A binder for this site had to cover aromatic and aliphatic side chains, spread over helices, strands and loops, while accommodating the acidic residues around them. Nonpolar groups generally gain from leaving water, whereas charged groups lose unless they find a partner. The target was an SMI1/KNR4 family protein from Fusobacterium.

Target sequence: MEIKIIKEKLEKLIKLDKDFSIFGSSSHEYIINPKLTEEEIQNFEEKNQITLPDEYREYLKNIGNGGAGPFYGLLELEDNDNNLMDLSMEFPYTYDKPLKLFEVYETMDEMDDENEEEQEQFLNEIYEKSVRGIIFLTHEGCGMYSVLVVKGEEYGNVWYFDFANDAGVYPLTSEKTGKSMRFFEWMELWIDKSLACVEKGEEELKGYAFYIKDIGEE

The starting design was a helical minibinder of 66 residues: NKDEIREEVKAMLQIIEEDFPDFYPEVGLLQLKILYLLRKLDDTDDVDEIVAKIMKLMDEFLEKYR

A model of the two together, with the target as the first chain:
Amino acid sequence: MEIKIIKEKLEKLIKLDKDFSIFGSSSHEYIINPKLTEEEIQNFEEKNQITLPDEYREYLKNIGNGGAGPFYGLLELEDNDNNLMDLSMEFPYTYDKPLKLFEVYETMDEMDDENEEEQEQFLNEIYEKSVRGIIFLTHEGCGMYSVLVVKGEEYGNVWYFDFANDAGVYPLTSEKTGKSMRFFEWMELWIDKSLACVEKGEEELKGYAFYIKDIGEE
Amino acid sequence: NKDEIREEVKAMLQIIEEDFPDFYPEVGLLQLKILYLLRKLDDTDDVDEIVAKIMKLMDEFLEKYR
């Protein structure tokens, strides 16, 4: 039922936004890549020793594998077939304990400035654990991403991932639940905001961060 | 000046990000390391040394993932 609503709303947005007025849409052009088969998804899951969250799995099978989506568009599942990532290890952060980059910097400031090896090793370790148990959903621009947790306590939830703008790794907060946002809610929020812009002349939220600006700030 | 250096480095990182989408996990690590070096720029009189370190990181990244 919920996937059908998302598909209908997305098709409506695609028909209405012929001028690519929504942020990022001139990049993906509302092209939806071919769906994945059950076998293709199972092969990815076996290779990476994970079970994909059900909402994202349903999206891949019933709508498409990347293309049209929030920001510069949805990445393909296979873009996460990368030796630098370990999807099967637990994502270490929780709703109440995100990664705050300013705290990382404070720890670094306590280190000896002349010990560059220690500083570099610490940053490597922080980053390496931050890419555990996630897949990348969208490139938001300026080094920002939305990610889906595939292993650990936050399984099935969408998080903000930003190592370029002094932020960190933060949950996207659902206004409906007061907890981490799931994949379908995240997609539907983007579609609904985009439709409001196109249909009603409402001012588009400028920049990708404004769309999800209030994530995890409380 | 330091503000111009920050803007130039961030622009270079954006270009790298756009040119290497298949390496975005590795790009994020590069960004983190460079962001910390830009933070040190506020507290140093040796701007040239910090810039050299930033350029070395970028050059090493580009050689590895060319």

Every structure and every effect on binding described here came from calculation, not experiment. Each step made three replacements in the template, the best binder design up to that point.

## Step 1: positions 24, 29 and 35

Changing tyrosine 24 to proline, leucine 29 to histidine and leucine 35 to glutamate was predicted to diminish binding greatly. In the template, all three lay on helix 2, with Tyr24 against target Leu75 and Tyr145, Leu29 against target Tyr127, and Leu35 against target Ala164. The variant could not be placed reliably. Proline may have disturbed the helix, and the polar replacements probably suited these nonpolar contacts poorly.

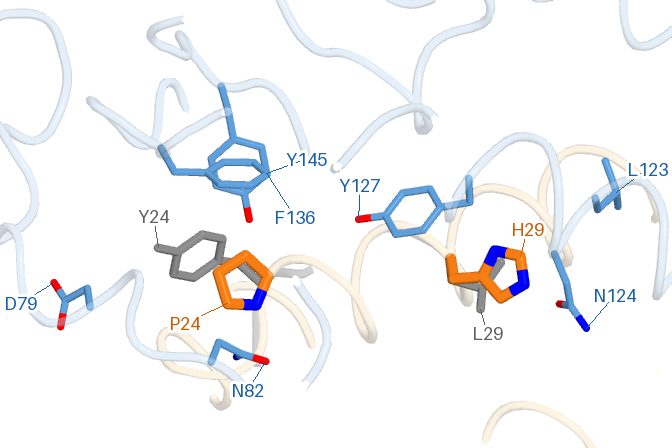
Leucine 29 to histidine and tyrosine 24 to proline, overlaid on the template's pose, with old side chains gray, new ones orange and target residues, including Tyr127 and Tyr145, blue. Dashes in these pictures mark polar contacts in a single prediction; a bond that most other predictions lack is treated as absent in the text.

## Step 2: positions 24, 28 and 31

With tyrosine 24 to leucine, glycine 28 to glutamate and glutamine 31 to asparagine, the design ranked lower. Leu24 only grazed target Leu84, while binder Phe23 took over the contacts with target Leu75 and Tyr145. Asn31 stayed against target Ala164. Glu28 hydrogen-bonded to the backbone of target Phe163 but lay among aromatic rings, a plausibly costly setting for a carboxylate.

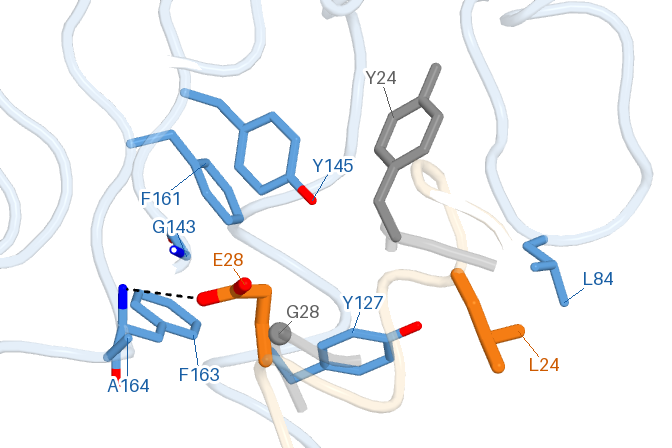
Glycine 28 to glutamate and tyrosine 24 to leucine, with target Leu84, Tyr145, Phe161 and Phe163.

## Step 3: positions 24, 26 and 32

The calculation strongly disfavored tyrosine 24 to glycine, glutamate 26 to leucine and leucine 32 to aspartate. Glu26 had been peripheral, but Leu32 had nestled among target Leu123, Tyr127 and Phe163. No dependable complex emerged, perhaps because aspartate brought charge to that hydrophobic pocket while glycine removed the Tyr24 ring.

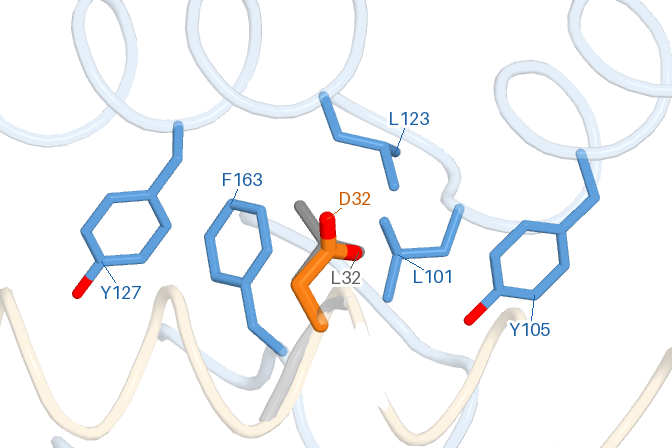
Leucine 32 to aspartate, overlaid on the template's pose, with target Leu123, Tyr127 and Phe163.

## Step 4: positions 32, 35 and 40

Leucine 32 to lysine, leucine 35 to phenylalanine and lysine 40 to serine together ranked far lower. The binder's position became uncertain. Lysine probably fitted the pocket around Leu32 as poorly as aspartate had, although added bulk near target Ala164, or losing the hydrogen bond from Lys40 to target Gln119, could have contributed.

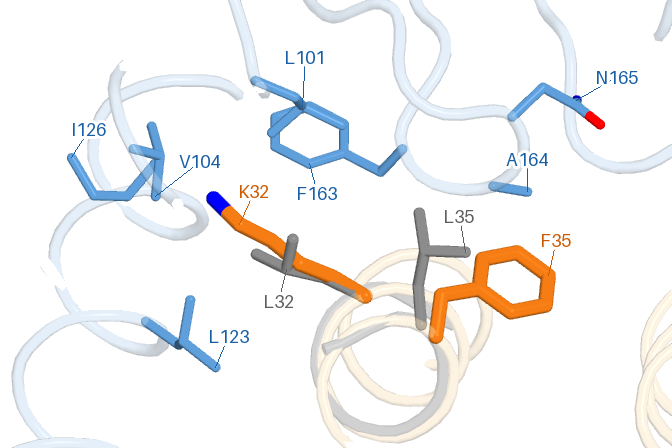
Leucine 32 to lysine and leucine 35 to phenylalanine, overlaid on the template's pose, with target Leu123, Phe163 and Ala164.

## Step 5: positions 26, 29 and 32

Predicted binding diminished sharply after glutamate 26 to phenylalanine, leucine 29 to serine and leucine 32 to arginine. Both leucines had rested on target Tyr127, and the variant had no well-defined binding mode. A small hydroxyl and a charged guanidinium were presumably poor substitutes for that hydrocarbon cover.

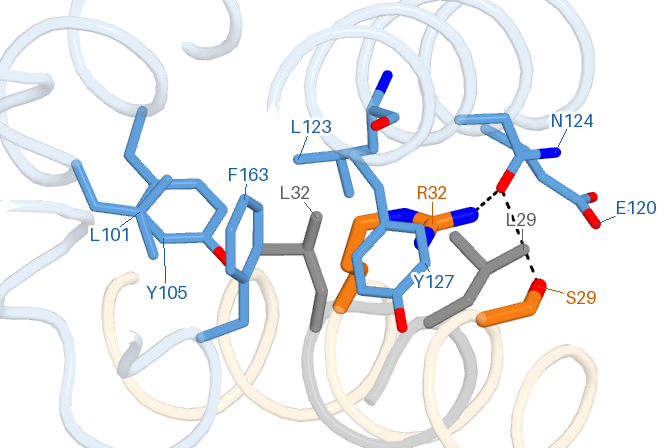
Leucine 32 to arginine and leucine 29 to serine, with target Leu123, Tyr127 and Phe163.

## Step 6: positions 24, 26 and 40

The combination of tyrosine 24 to valine, glutamate 26 to phenylalanine and lysine 40 to asparagine ranked far lower. Val24 retained target Leu75 and Tyr145 and added Phe136, while Phe26 reached target Asn82 and Leu84. Hydrogen bonds from binder Lys40 to target Gln119 and from binder Glu17 to target Gly143 disappeared, but binder Arg6 gained a salt bridge to target Asp166. These mixed changes did not explain so large a drop.

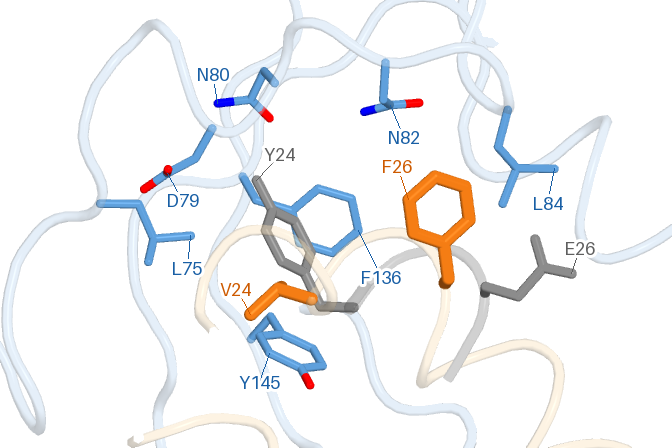
Tyrosine 24 to valine and glutamate 26 to phenylalanine, with target Leu75, Asn82, Leu84 and Tyr145.

## Step 7: positions 17, 24 and 29

Glutamate 17 to phenylalanine, tyrosine 24 to alanine and leucine 29 to phenylalanine were heavily disfavored by the calculation. Glu17, on helix 1, had hydrogen-bonded to target His139 and the Gly143 backbone. Removing those bonds along with the Tyr24 ring may explain why no trustworthy arrangement was found.

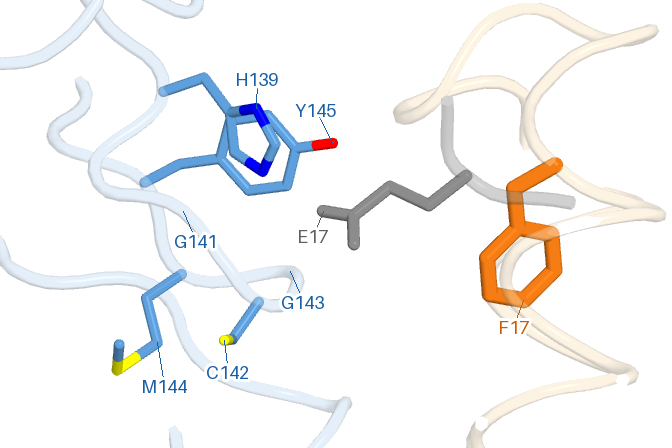
Glutamate 17 to phenylalanine, with target His139, Cys142 and Gly143.

## Step 8: positions 26, 33 and 53

A variant carrying glutamate 26 to serine, lysine 33 to glycine and lysine 53 to arginine ranked far lower. Lys33 had formed a salt bridge with target Glu120 and a hydrogen bond with Asn124, while Lys53, on helix 3, had paired with target Glu116. The new interface was unresolved. Arginine preserved its position's charge, so glycine, which also tends to loosen helices, seemed the likelier cause.

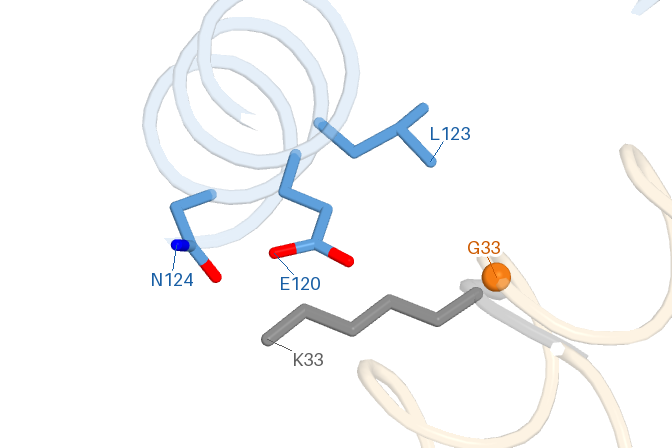
Lysine 33 to glycine, with target Glu120, Leu123 and Asn124.

## Step 9: positions 22, 31 and 35

Aspartate 22 to leucine, glutamine 31 to arginine and leucine 35 to alanine were predicted to diminish binding. Leu22, in a loop, removed a negative charge near target Asp79, met His139 and made a backbone hydrogen bond to Tyr145. Arg31 kept contact with target Ala164, but Ala35 lost it. Binder Tyr24 also left target Tyr145, and Glu17 lost its bond to target Gly143, so the losses may have outweighed the gains.

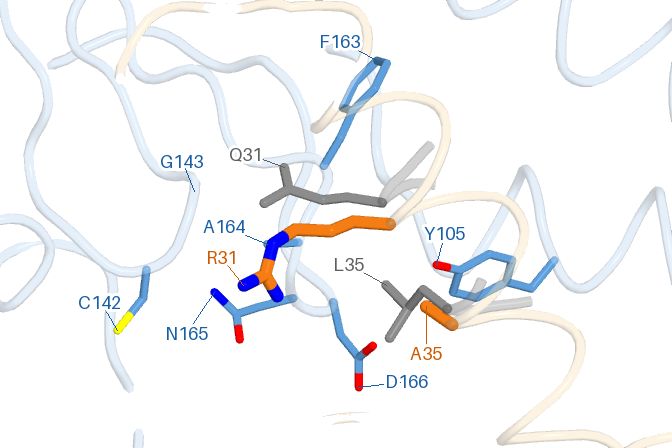
Leucine 35 to alanine and glutamine 31 to arginine, with target Tyr105 and Ala164.

## Step 10: positions 17, 24 and 29

After glutamate 17 to lysine, tyrosine 24 to leucine and leucine 29 to valine, the design ranked far lower. The binder shifted, with Val29 meeting target Leu123 and Asn124 instead of Tyr127. Lys17 and Leu24 scarcely reached the target, and new hydrogen bonds from binder Tyr36 to target Asp109 apparently failed to compensate.

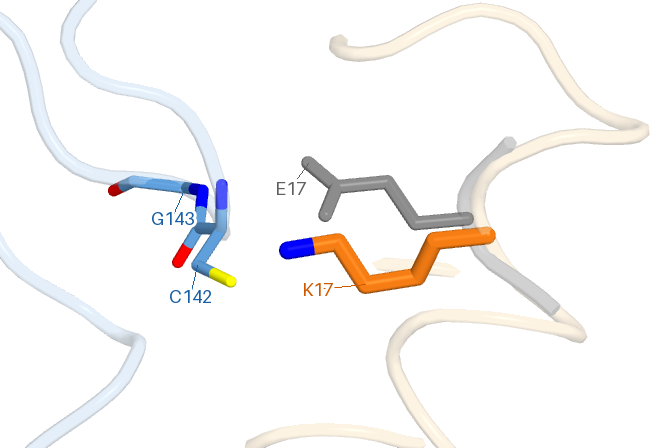
Glutamate 17 to lysine, with the template overlaid on the new pose beside target Cys142 and Gly143.

## Step 11: positions 17, 25 and 33

The calculation disfavored glutamate 17 to leucine, proline 25 to tyrosine and lysine 33 to tyrosine. Tyr25 exchanged target Met85 for packing against Leu84, Tyr127 and Val131. Leu17 lacked the glutamate's hydrogen bonds, and Tyr33 kept the bond to target Asn124 but gave up the Glu120 salt bridge. The added nonpolar contact seemed not to repay these polar losses.

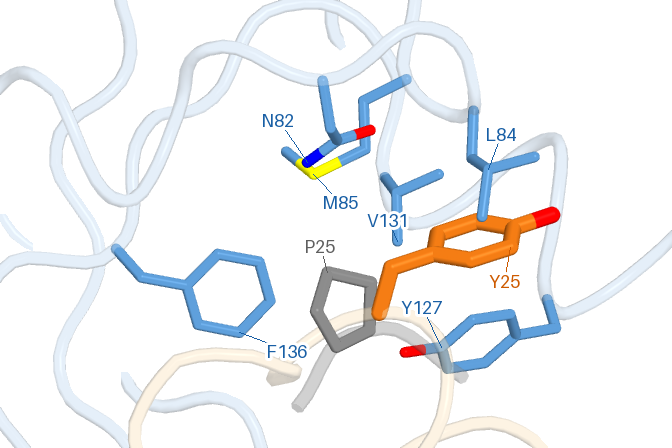
Proline 25 to tyrosine, with target Leu84, Met85, Tyr127 and Val131.

## Step 12: positions 17, 22 and 40

Combining glutamate 17 to phenylalanine, aspartate 22 to valine and lysine 40 to leucine lowered the ranking. Val22 gained contact with target Phe136 and Tyr145. However, Phe17 lay against target Cys142 and Gly143 without the former hydrogen bonds, and Leu40 found no lasting partner, which may account for the decline. The starting design remained the template.

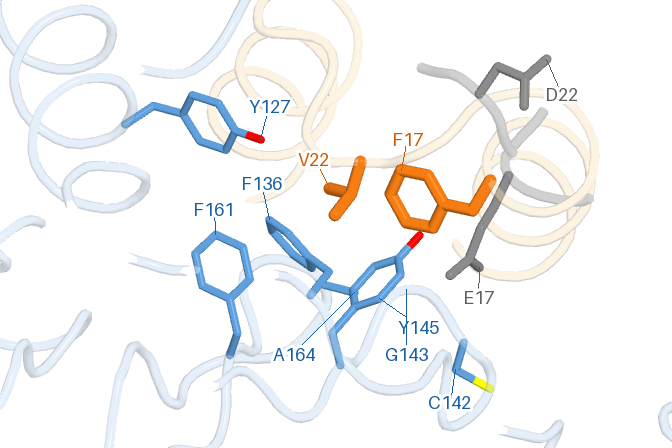
Glutamate 17 to phenylalanine and aspartate 22 to valine, with target Phe136, Cys142, Gly143 and Tyr145.

## Step 13: positions 28, 32 and 36

Glycine 28 to serine, leucine 32 to phenylalanine and tyrosine 36 to phenylalanine were predicted to boost binding greatly. Phe32 kept the leucine's target partners, Leu123, Tyr127 and Phe163, and extended to Leu101 and Ile126. Ser28 settled against target Tyr127, which glycine had only brushed. Phe36 retained target Met108 and traded Tyr105 for Gln119 and Leu123.

A larger, uncharged ring at position 32 probably filled the hydrophobic pocket more completely, consistent with the poor showing of aspartate, lysine and arginine there. No variant separated the three contributions, however. All three replacements entered the new template.

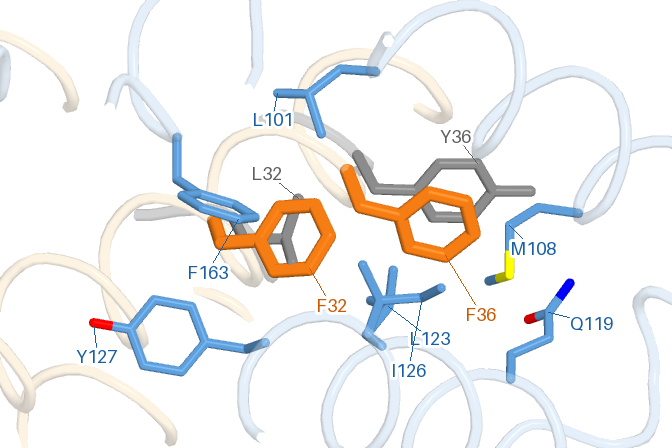
Leucine 32 to phenylalanine and tyrosine 36 to phenylalanine, with target Leu101, Met108, Leu123, Ile126 and Phe163.

## Step 14: positions 17, 24 and 26

Against this template, glutamate 17 to lysine, tyrosine 24 to glutamate and glutamate 26 to tyrosine ranked lower. Tyr26 stayed on target Leu84 and hydrogen-bonded to its backbone instead of to Asn82. Neither Lys17 nor Glu24 held a persistent contact, and losing their predecessors' interactions around target His139 and Leu75 was the likely cost. The template was retained.

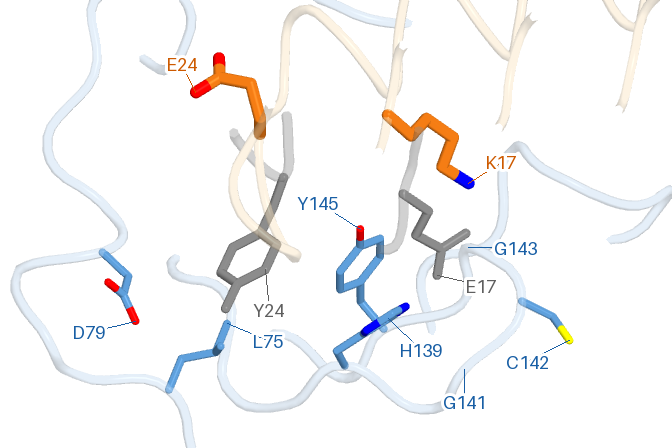
Glutamate 17 to lysine and tyrosine 24 to glutamate, with target Leu75, His139, Gly143 and Tyr145.

## Step 15: positions 25, 35 and 39

Proline 25 to valine, leucine 35 to alanine and arginine 39 to tyrosine were favored by the calculation. Val25 preserved the proline's contacts with target Asn82, Leu84 and Met85 and its backbone hydrogen bond to Tyr127, adding packing against Tyr127 and Phe136. Tyr39 remained on target Tyr105, reached Phe102 and hydrogen-bonded to Asp109. Binder Ser28 also gained a hydrogen bond to target Tyr127.

Ala35 largely withdrew from target Tyr105, Ala164 and Asp166, and binder Lys40 lost its bond to target Gln119. Since alanine had also appeared in the lower-ranked step 9, it may merely have been tolerated while packing improved toward both ends of helix 2. All three replacements were kept.

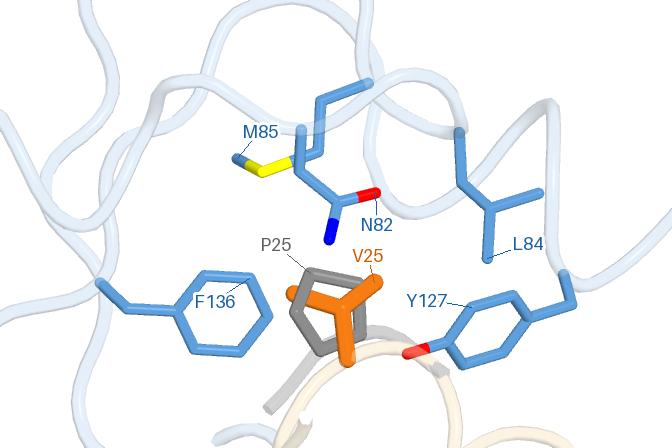
Proline 25 to valine, with target Asn82, Leu84, Met85, Tyr127 and Phe136.

## The resulting interface

The best design combined steps 13 and 15, ranked far higher than the start and had a confidently predicted interface.

Final sequence: NKDEIREEVKAMLQIIEEDFPDFYVEVSLLQFKIAFLLYKLDDTDDVDEIVAKIMKLMDEFLEKYR

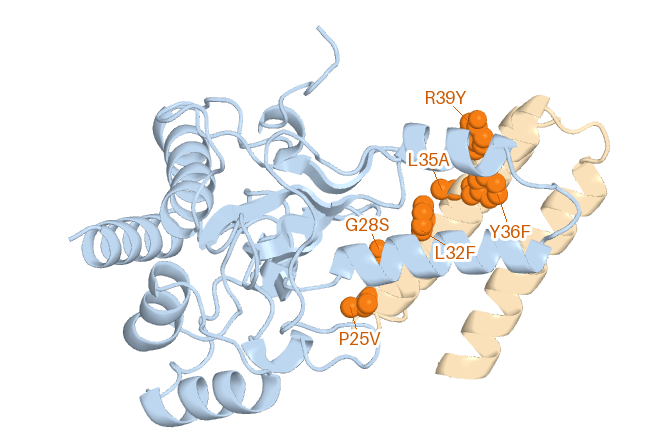
The final complex, with the target pale blue, the binder pale orange and side chains differing from the start as orange spheres.

The predictions favored a largely nonpolar face on binder helix 2. Phe32 occupied the pocket formed by target Leu101, Leu123, Ile126, Tyr127 and Phe163, while compact Val25, small polar Ser28 and aliphatic Leu29 gathered around target Tyr127. Aromatic rings at binder positions 24, 36 and 39 extended this face. Around it, the preferred designs kept complementary polar groups: Glu17 for target His139 and the nearby loop backbone, and Lys33 and Lys53 for target Glu120 and Glu116.

Because replacements always came in groups, preferences at single positions remained inferences. Within that limit, the predictions argued against charge at binder position 32, glycine at 33, replacing Tyr24 or Leu29, and trading the hydrogen bonds of Glu17 for hydrophobic bulk or a positive charge.